Scientist: The target is aspartate kinase from Candidatus Marinimicrobia, possibly just one domain of it. The site centres on a strand near its N-terminus, and the binder is a 66-residue minibinder.

Target sequence: MKERVGGILIEEELMFILLLSGRDEPDWAGAILSKFAAQGLGVNFISETPDANGGANMSVAVKLEDEYSLQAALDEIQELYGNIIIRKIHPTCLITVYGPHFKERQGLAARAFRTLGLHGINILGISTSISSITCVLHQNQLANAQAALREVFELP

Starting binder: MKRRIKFLVSVDEENREENIKEGKEMFEEILKDKFSGKYTIRLVPESEFDDPNAVYFYADEEVEEN

Structure prediction before any mutation:
Amino acid sequence: MKERVGGILIEEELMFILLLSGRDEPDWAGAILSKFAAQGLGVNFISETPDANGGANMSVAVKLEDEYSLQAALDEIQELYGNIIIRKIHPTCLITVYGPHFKERQGLAARAFRTLGLHGINILGISTSISSITCVLHQNQLANAQAALREVFELP
Amino acid sequence: MKRRIKFLVSVDEENREENIKEGKEMFEEILKDKFSGKYTIRLVPESEFDDPNAVYFYADEEVEEN
Repeated sequence: MKERVGGILIEEELMFILLLSGRDEPDWAGAILSKFAAQGLGVNFISETPDANGGANMSVAVKLEDEYSLQAALDEIQELYGNIIIRKIHPTCLITVYGPHFKERQGLAARAFRTLGLHGINILGISTSISSITCVLHQNQLANAQAALREVFELP
Repeated sequence: MKRRIKFLVSVDEENREENIKEGKEMFEEILKDKFSGKYTIRLVPESEFDDPNAVYFYADEEVEEN
């Protein structure tokens, strides 16, 4: 297996959508995602968490290719979940750091997030895997985030 | 509107060509695993980039005509 070079993946011009006060039902995330799929909208990031009132919040990032298709999906979601609050944030970006061993280096993710915070960068969403950390950011902070993360992640 | 994905890798002066090759291979794996569709990968020229310790790749989504 080849030794991997660490890298930073960047996706720009995304709409970040907050779906707040949804119901904590087994199928609600699937129902939401089906509405995006029906409109041909690829979801580049998804996160779900319980809220403080027994419901659930979901956030998704999509590439905005057609404003009417996005609004159609959101209208259907609003009809399904009448009390849901939908907020849109644009333009946003995803920045993903690929590291060789995040699982084996417990402090790496914390160091990355701390460094972003020290540079005044608001993290709108976070996702992690064994080998990657993804942050959702306002796009106007992308250049600062790239520079900050390069300080933390160097080639071996 | 075509999707463009950027991938930044760290390079060192002594292993620059190897780092670029490995970075491109890594980018190809990421595109295959995480994204649908076909992508054309380009290395961004150093003249467009101010960091001697990094290189950029762009991947532009190939959009098929209906």

How do they meet?

Colleague: The binder's first strand pairs with that strand, K6 and L8 making backbone hydrogen bonds to target I10 and I8. Binder K6 also forms a salt bridge with target E12, while binder I5, F7, F27, I30 and F35 gather around target L9. All structures and binding effects here are computed, and only experiments could confirm them.

Scientist: With that as the working design, what do the binder loop edits V11R and N53F do?

Colleague: They are predicted to be tolerated, with no clear gain, so the working design stays. Neither residue at position 11 holds a steady contact. N53 hydrogen-bonds through its backbone to target R150, which phenylalanine only grazes, suggesting that bond is dispensable.

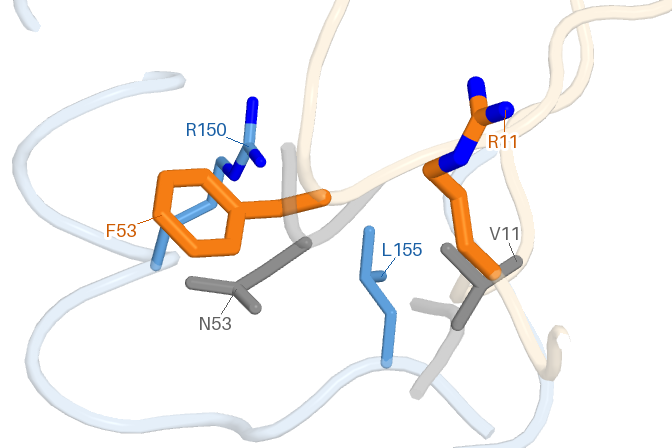
N53F and V11R with target R150 and L155, showing old side chains in gray, new ones in orange and target residues in blue. In every panel, a dashed line is a polar contact in that particular model; only those that persist from model to model count as bonds in the text.

Scientist: What about L8K in the first strand, with E22K and K34R in the first helix?

Colleague: Predicted affinity decreases. K8 keeps the backbone bond and reaches target P156, but stops packing against target I8 and brings a positive charge near target R150, a plausible cost. Position 22 stays out of contact, and R34 gains a hydrogen bond to target Y98.

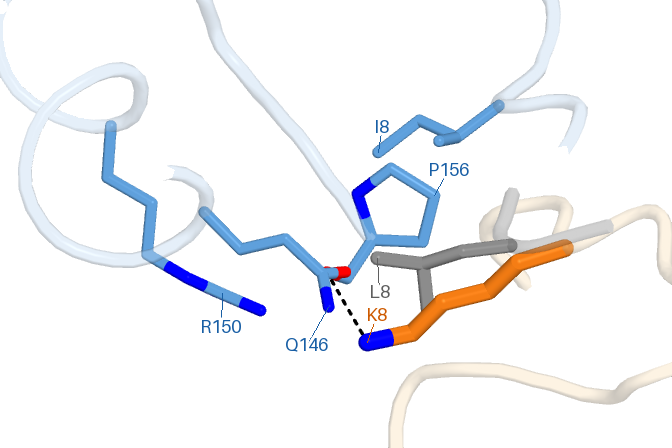
L8K with target I8, Q146, R150 and P156.

Scientist: And K6A with the helix edit F27M?

Colleague: That is predicted to be severely damaging, and the mutant cannot be placed reliably. Alanine cannot form the salt bridge to target E12, and methionine replaces the ring against target L9. Either loss could matter.

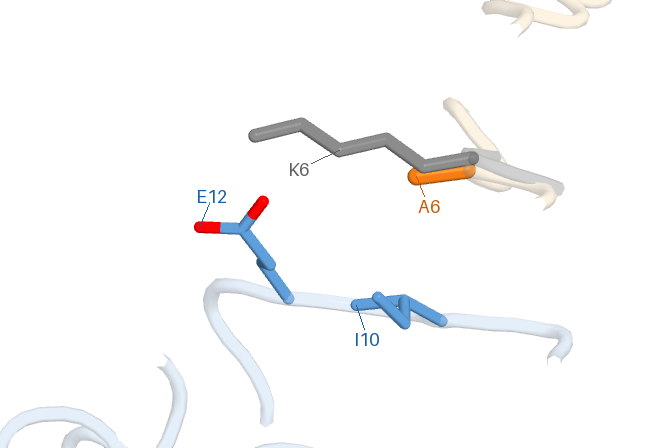
K6A, laid onto the working design's pose, with target I10 and E12.

Scientist: How does K6W fare alongside E22N and E29Y?

Colleague: Predicted affinity decreases sharply, leaving no trustworthy pose. Neither helix glutamate has a steady target contact, so suspicion falls on swapping the charged lysine for a bulky, neutral ring.

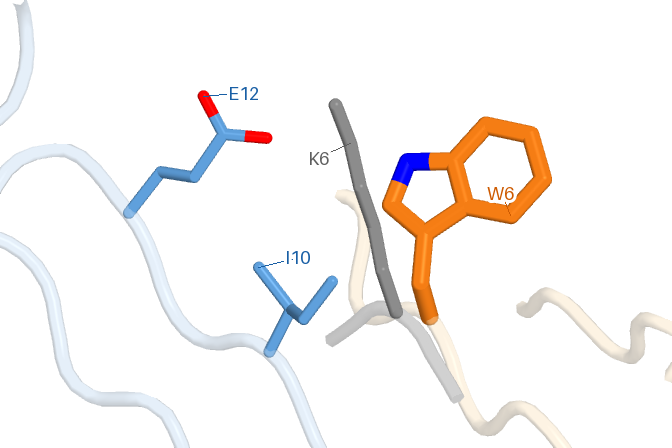
K6W with target I10 and E12.

Scientist: Suppose L8K comes with G23L and Y56S.

Colleague: The combination is predicted to be very damaging, and its binding mode is unresolved. It removes the leucine against target I8 and the third-strand tyrosine that hydrogen-bonds to target Q146. Replacing the helix glycine might also crowd the binder's own fold.

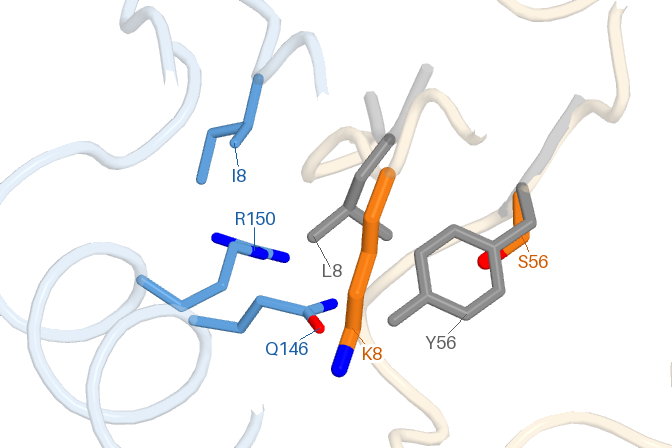
L8K and Y56S, overlaid on the working design's pose, with target I8, Q146 and R150.

Scientist: What happens with V11I and F27Y?

Colleague: Predicted affinity is essentially unchanged, and neither is kept. Position 11 still has no steady partner. Y27 retains packing on target L9, reaches target G7 and hydrogen-bonds to the backbone of target I8, while binder F7 loses touch with target G7. Extra contacts need not bring a net gain.

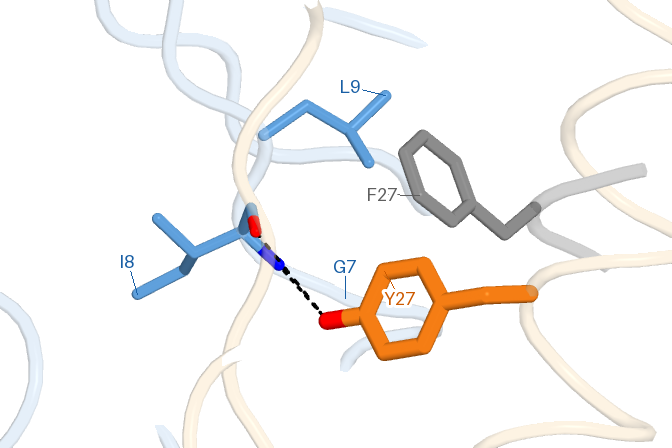
F27Y with target G7, I8 and L9.

Scientist: And I5Q with F7Y, both in the first strand?

Colleague: They are predicted to be damaging. Q5 still meets target E11 but leaves target L9, as does binder F35. Y7 trades packing on target I8 for a hydrogen bond to the backbone of target G6. Thinner hydrophobic cover over target L9 may be the cost.

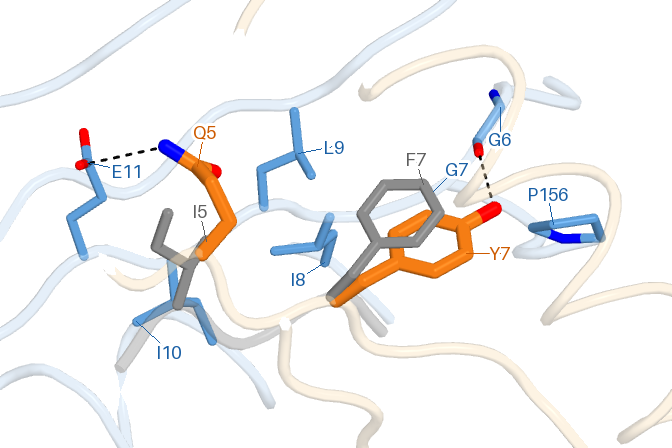
F7Y and I5Q with target G6 through E11.

Scientist: What do the neighbouring edits I5R and K6Y do?

Colleague: Predicted affinity decreases steeply, and the binder's placement becomes uncertain. Arginine puts a charge where isoleucine rests on target L9 and E11, and tyrosine cannot replace lysine's salt bridge to target E12. Both changes could contribute.

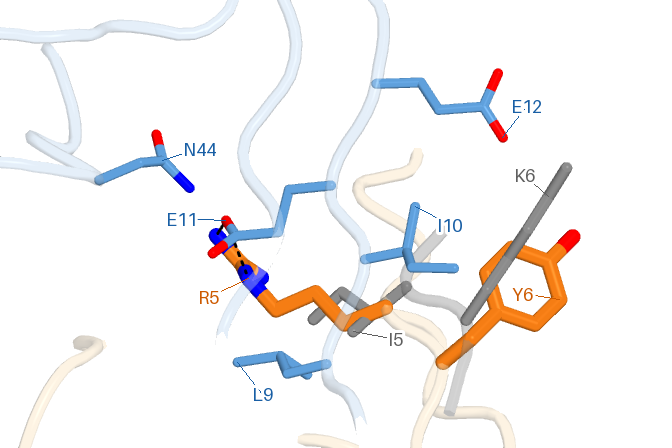
K6Y and I5R with target L9, I10, E11, E12 and N44.

Scientist: What if F7Y is paired with the helix edit M26Q?

Colleague: Predicted affinity increases, and this mutant replaces the starting binder as the working design. Y7 lies against target G7, I8 and L9, just as phenylalanine does. Q26 gives up methionine's packing on target Y98 and only brushes target G6, and binder F35 leaves target L9. These contacts don't explain the gain.

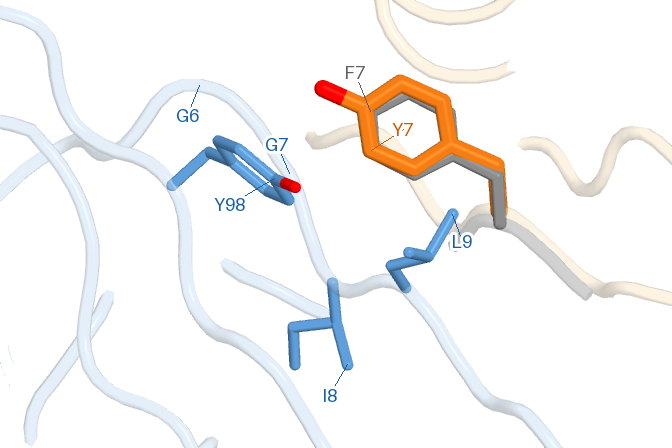
F7Y with target G6, G7, I8, L9 and Y98.

Scientist: From there, how about R4V in the first strand and N19W in the helix?

Colleague: The pair is predicted to be damaging. Binder R4 only skims target I10, and valine has no lasting contact. Tryptophan just reaches target R4, where asparagine has no partner. Packing on target E11 passes from binder I5 to F35, but none of this clearly accounts for the loss.

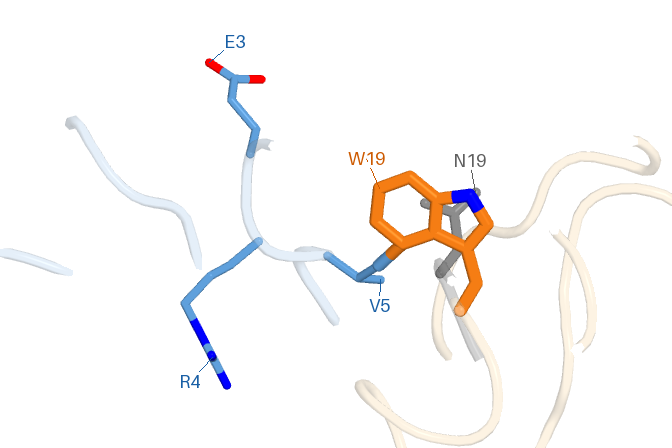
N19W with target E3, R4 and V5.

Scientist: And the reversal Y7F, together with Y56L?

Colleague: Those are predicted to be tolerated, with no real change, so the working design stands. F7 keeps tyrosine's partners and adds target Y98, while L56 loses a faint contact with target Q146. The binder shifts, and its S10 gains hydrogen bonds to the backbones of target V5 and G6. Neither tyrosine seems essential here.

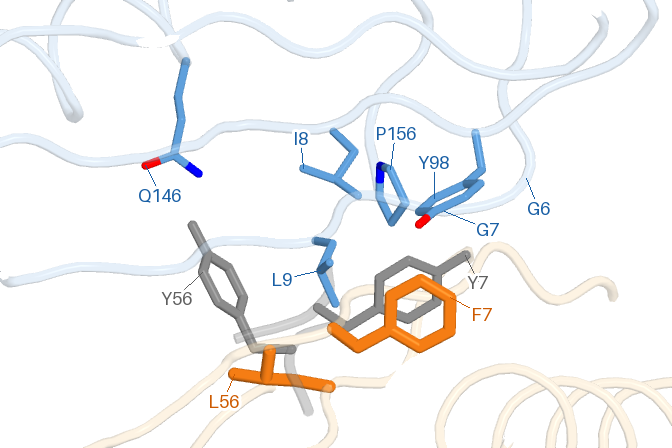
Y7F and Y56L with target G6 through L9, Y98, Q146 and P156.

Scientist: What comes of R3L in the first strand with I30F in the helix?

Colleague: Predicted affinity decreases greatly, with no dependable arrangement for the complex. Beforehand, binder R3 lies against target K63, and binder I30 against target L9 and Y98. Phenylalanine may be too large for that spot, though losing the arginine could matter as much.

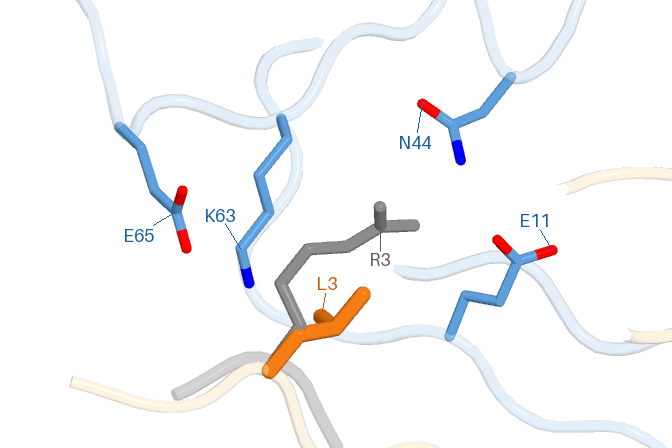
R3L, placed on the working design's pose, with target E11, N44, K63 and E65.

Scientist: How do K6E and Y56E fare?

Colleague: They are predicted to be highly damaging, and no convincing pose emerges. Binder E6 would face target E12 with a like charge, probably turning attraction into repulsion. Y56 only grazes target Q146 and has accepted leucine, which makes position 6 the likelier cause.

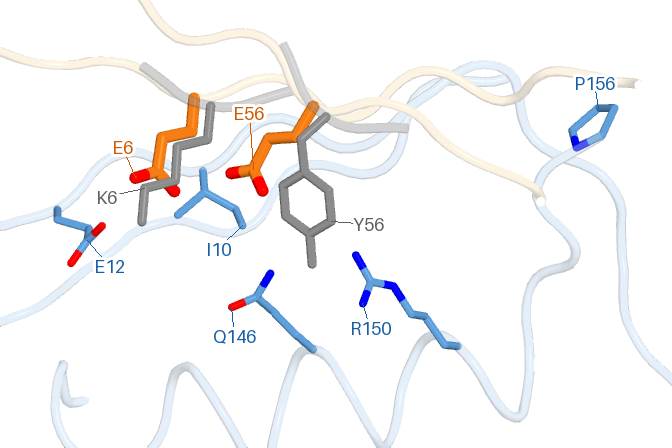
K6E and Y56E with target I10, E12, Q146, R150 and P156.

Scientist: What about V9L in the first strand, with F27W and Y56W?

Colleague: A large decrease in predicted affinity follows, and it is unclear how the mutant would sit. All three side chains grow. V9 lightly touches target G6 and P156, Y56 is marginal, and F27 presses on target L9, where tryptophan might overfill the space. No single edit can be blamed.

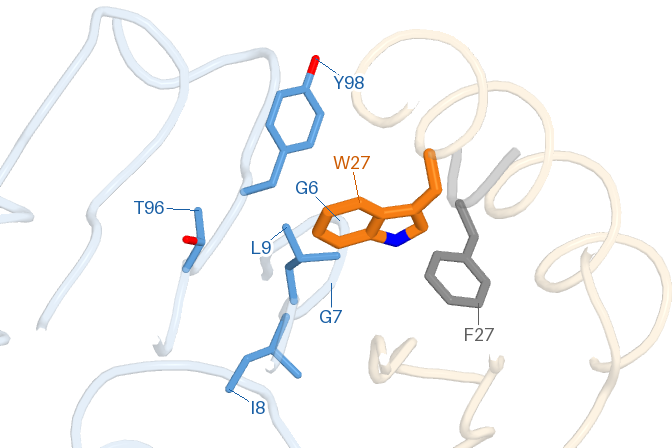
F27W with target G6 through L9, T96 and Y98.

Scientist: And S10F in the first strand, with N19D and E22S in the helix?

Colleague: This mutant is predicted to be strongly advantageous and becomes the working design. Serine touches target L155 and hydrogen-bonds to its backbone. Phenylalanine gives up that bond but nestles among target G6, G7, I8, F153 and L155, and its backbone pairs with target G6. Binder D19 and S22, at previously unengaged positions, now meet target V5, as do binder V9 and Q26. A ring covering a hydrophobic patch and longer strand pairing plausibly help, though the three edits share the credit.

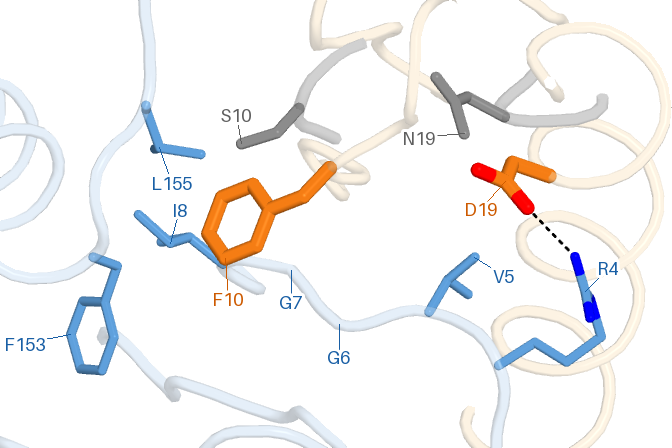
S10F and N19D with target R4 through I8, F153 and L155.

Scientist: What does I5F do in combination with N53V?

Colleague: Predicted affinity decreases sharply, so both are dropped. F5 touches target L9 and E11 as isoleucine does, and V53 brushes target R150, where asparagine now has no steady contact. Binder F35 regains target L9, but binder V9 and S22 lose target V5, and F10 loses target G7. The larger ring may tilt the binder and loosen the far end.

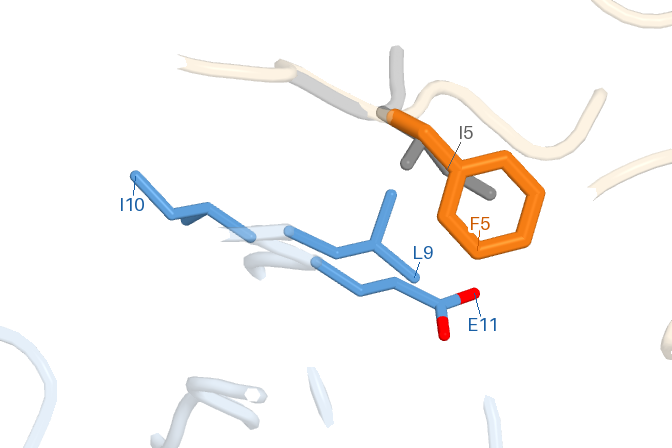
I5F with target L9, I10 and E11.

Scientist: Which design is best overall?

Colleague: The one carrying F7Y, S10F, N19D, E22S and M26Q. Its predicted affinity is far above the starting binder's, and its interface is modelled with confidence.

Final binder: MKRRIKYLVFVDEENREEDIKSGKEQFEEILKDKFSGKYTIRLVPESEFDDPNAVYFYADEEVEEN

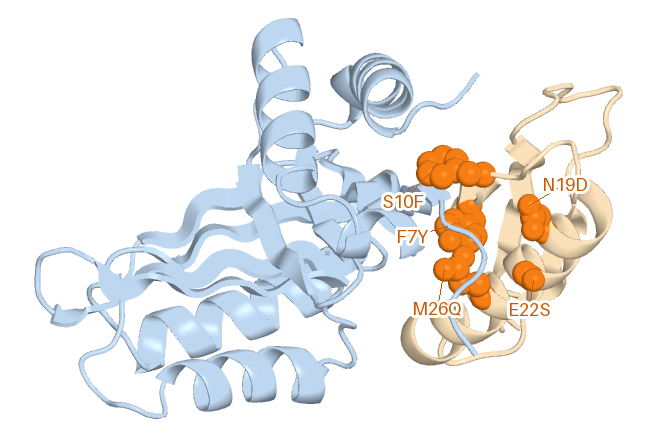
The whole final complex, with the target in pale blue, the binder in pale orange and side chains that differ from the start as orange spheres.

Scientist: So what does this target want from a binder?

Colleague: The predictions favor a strand whose positions 6, 8 and 10 pair with the backbones of target I10, I8 and G6. They favor lysine at 6 facing target E12, leucine at 8 against target I8, and phenylalanine at 10 by target F153 and L155, accompanied by short helix side chains at 19 and 22 beside target V5. Target L9 suits a hydrophobic cover of isoleucines at binder 5 and 30 and phenylalanine or tyrosine at 7 and 27.

Because the edits come in groups, the warnings are inferences. The firmest is against replacing binder K6, since every mutant lacking it is predicted to be severely damaged. The predictions also discourage lysine at 8 near target R150, polar or aromatic replacements at 5, and added bulk such as tryptophan at 27 or phenylalanine at 30.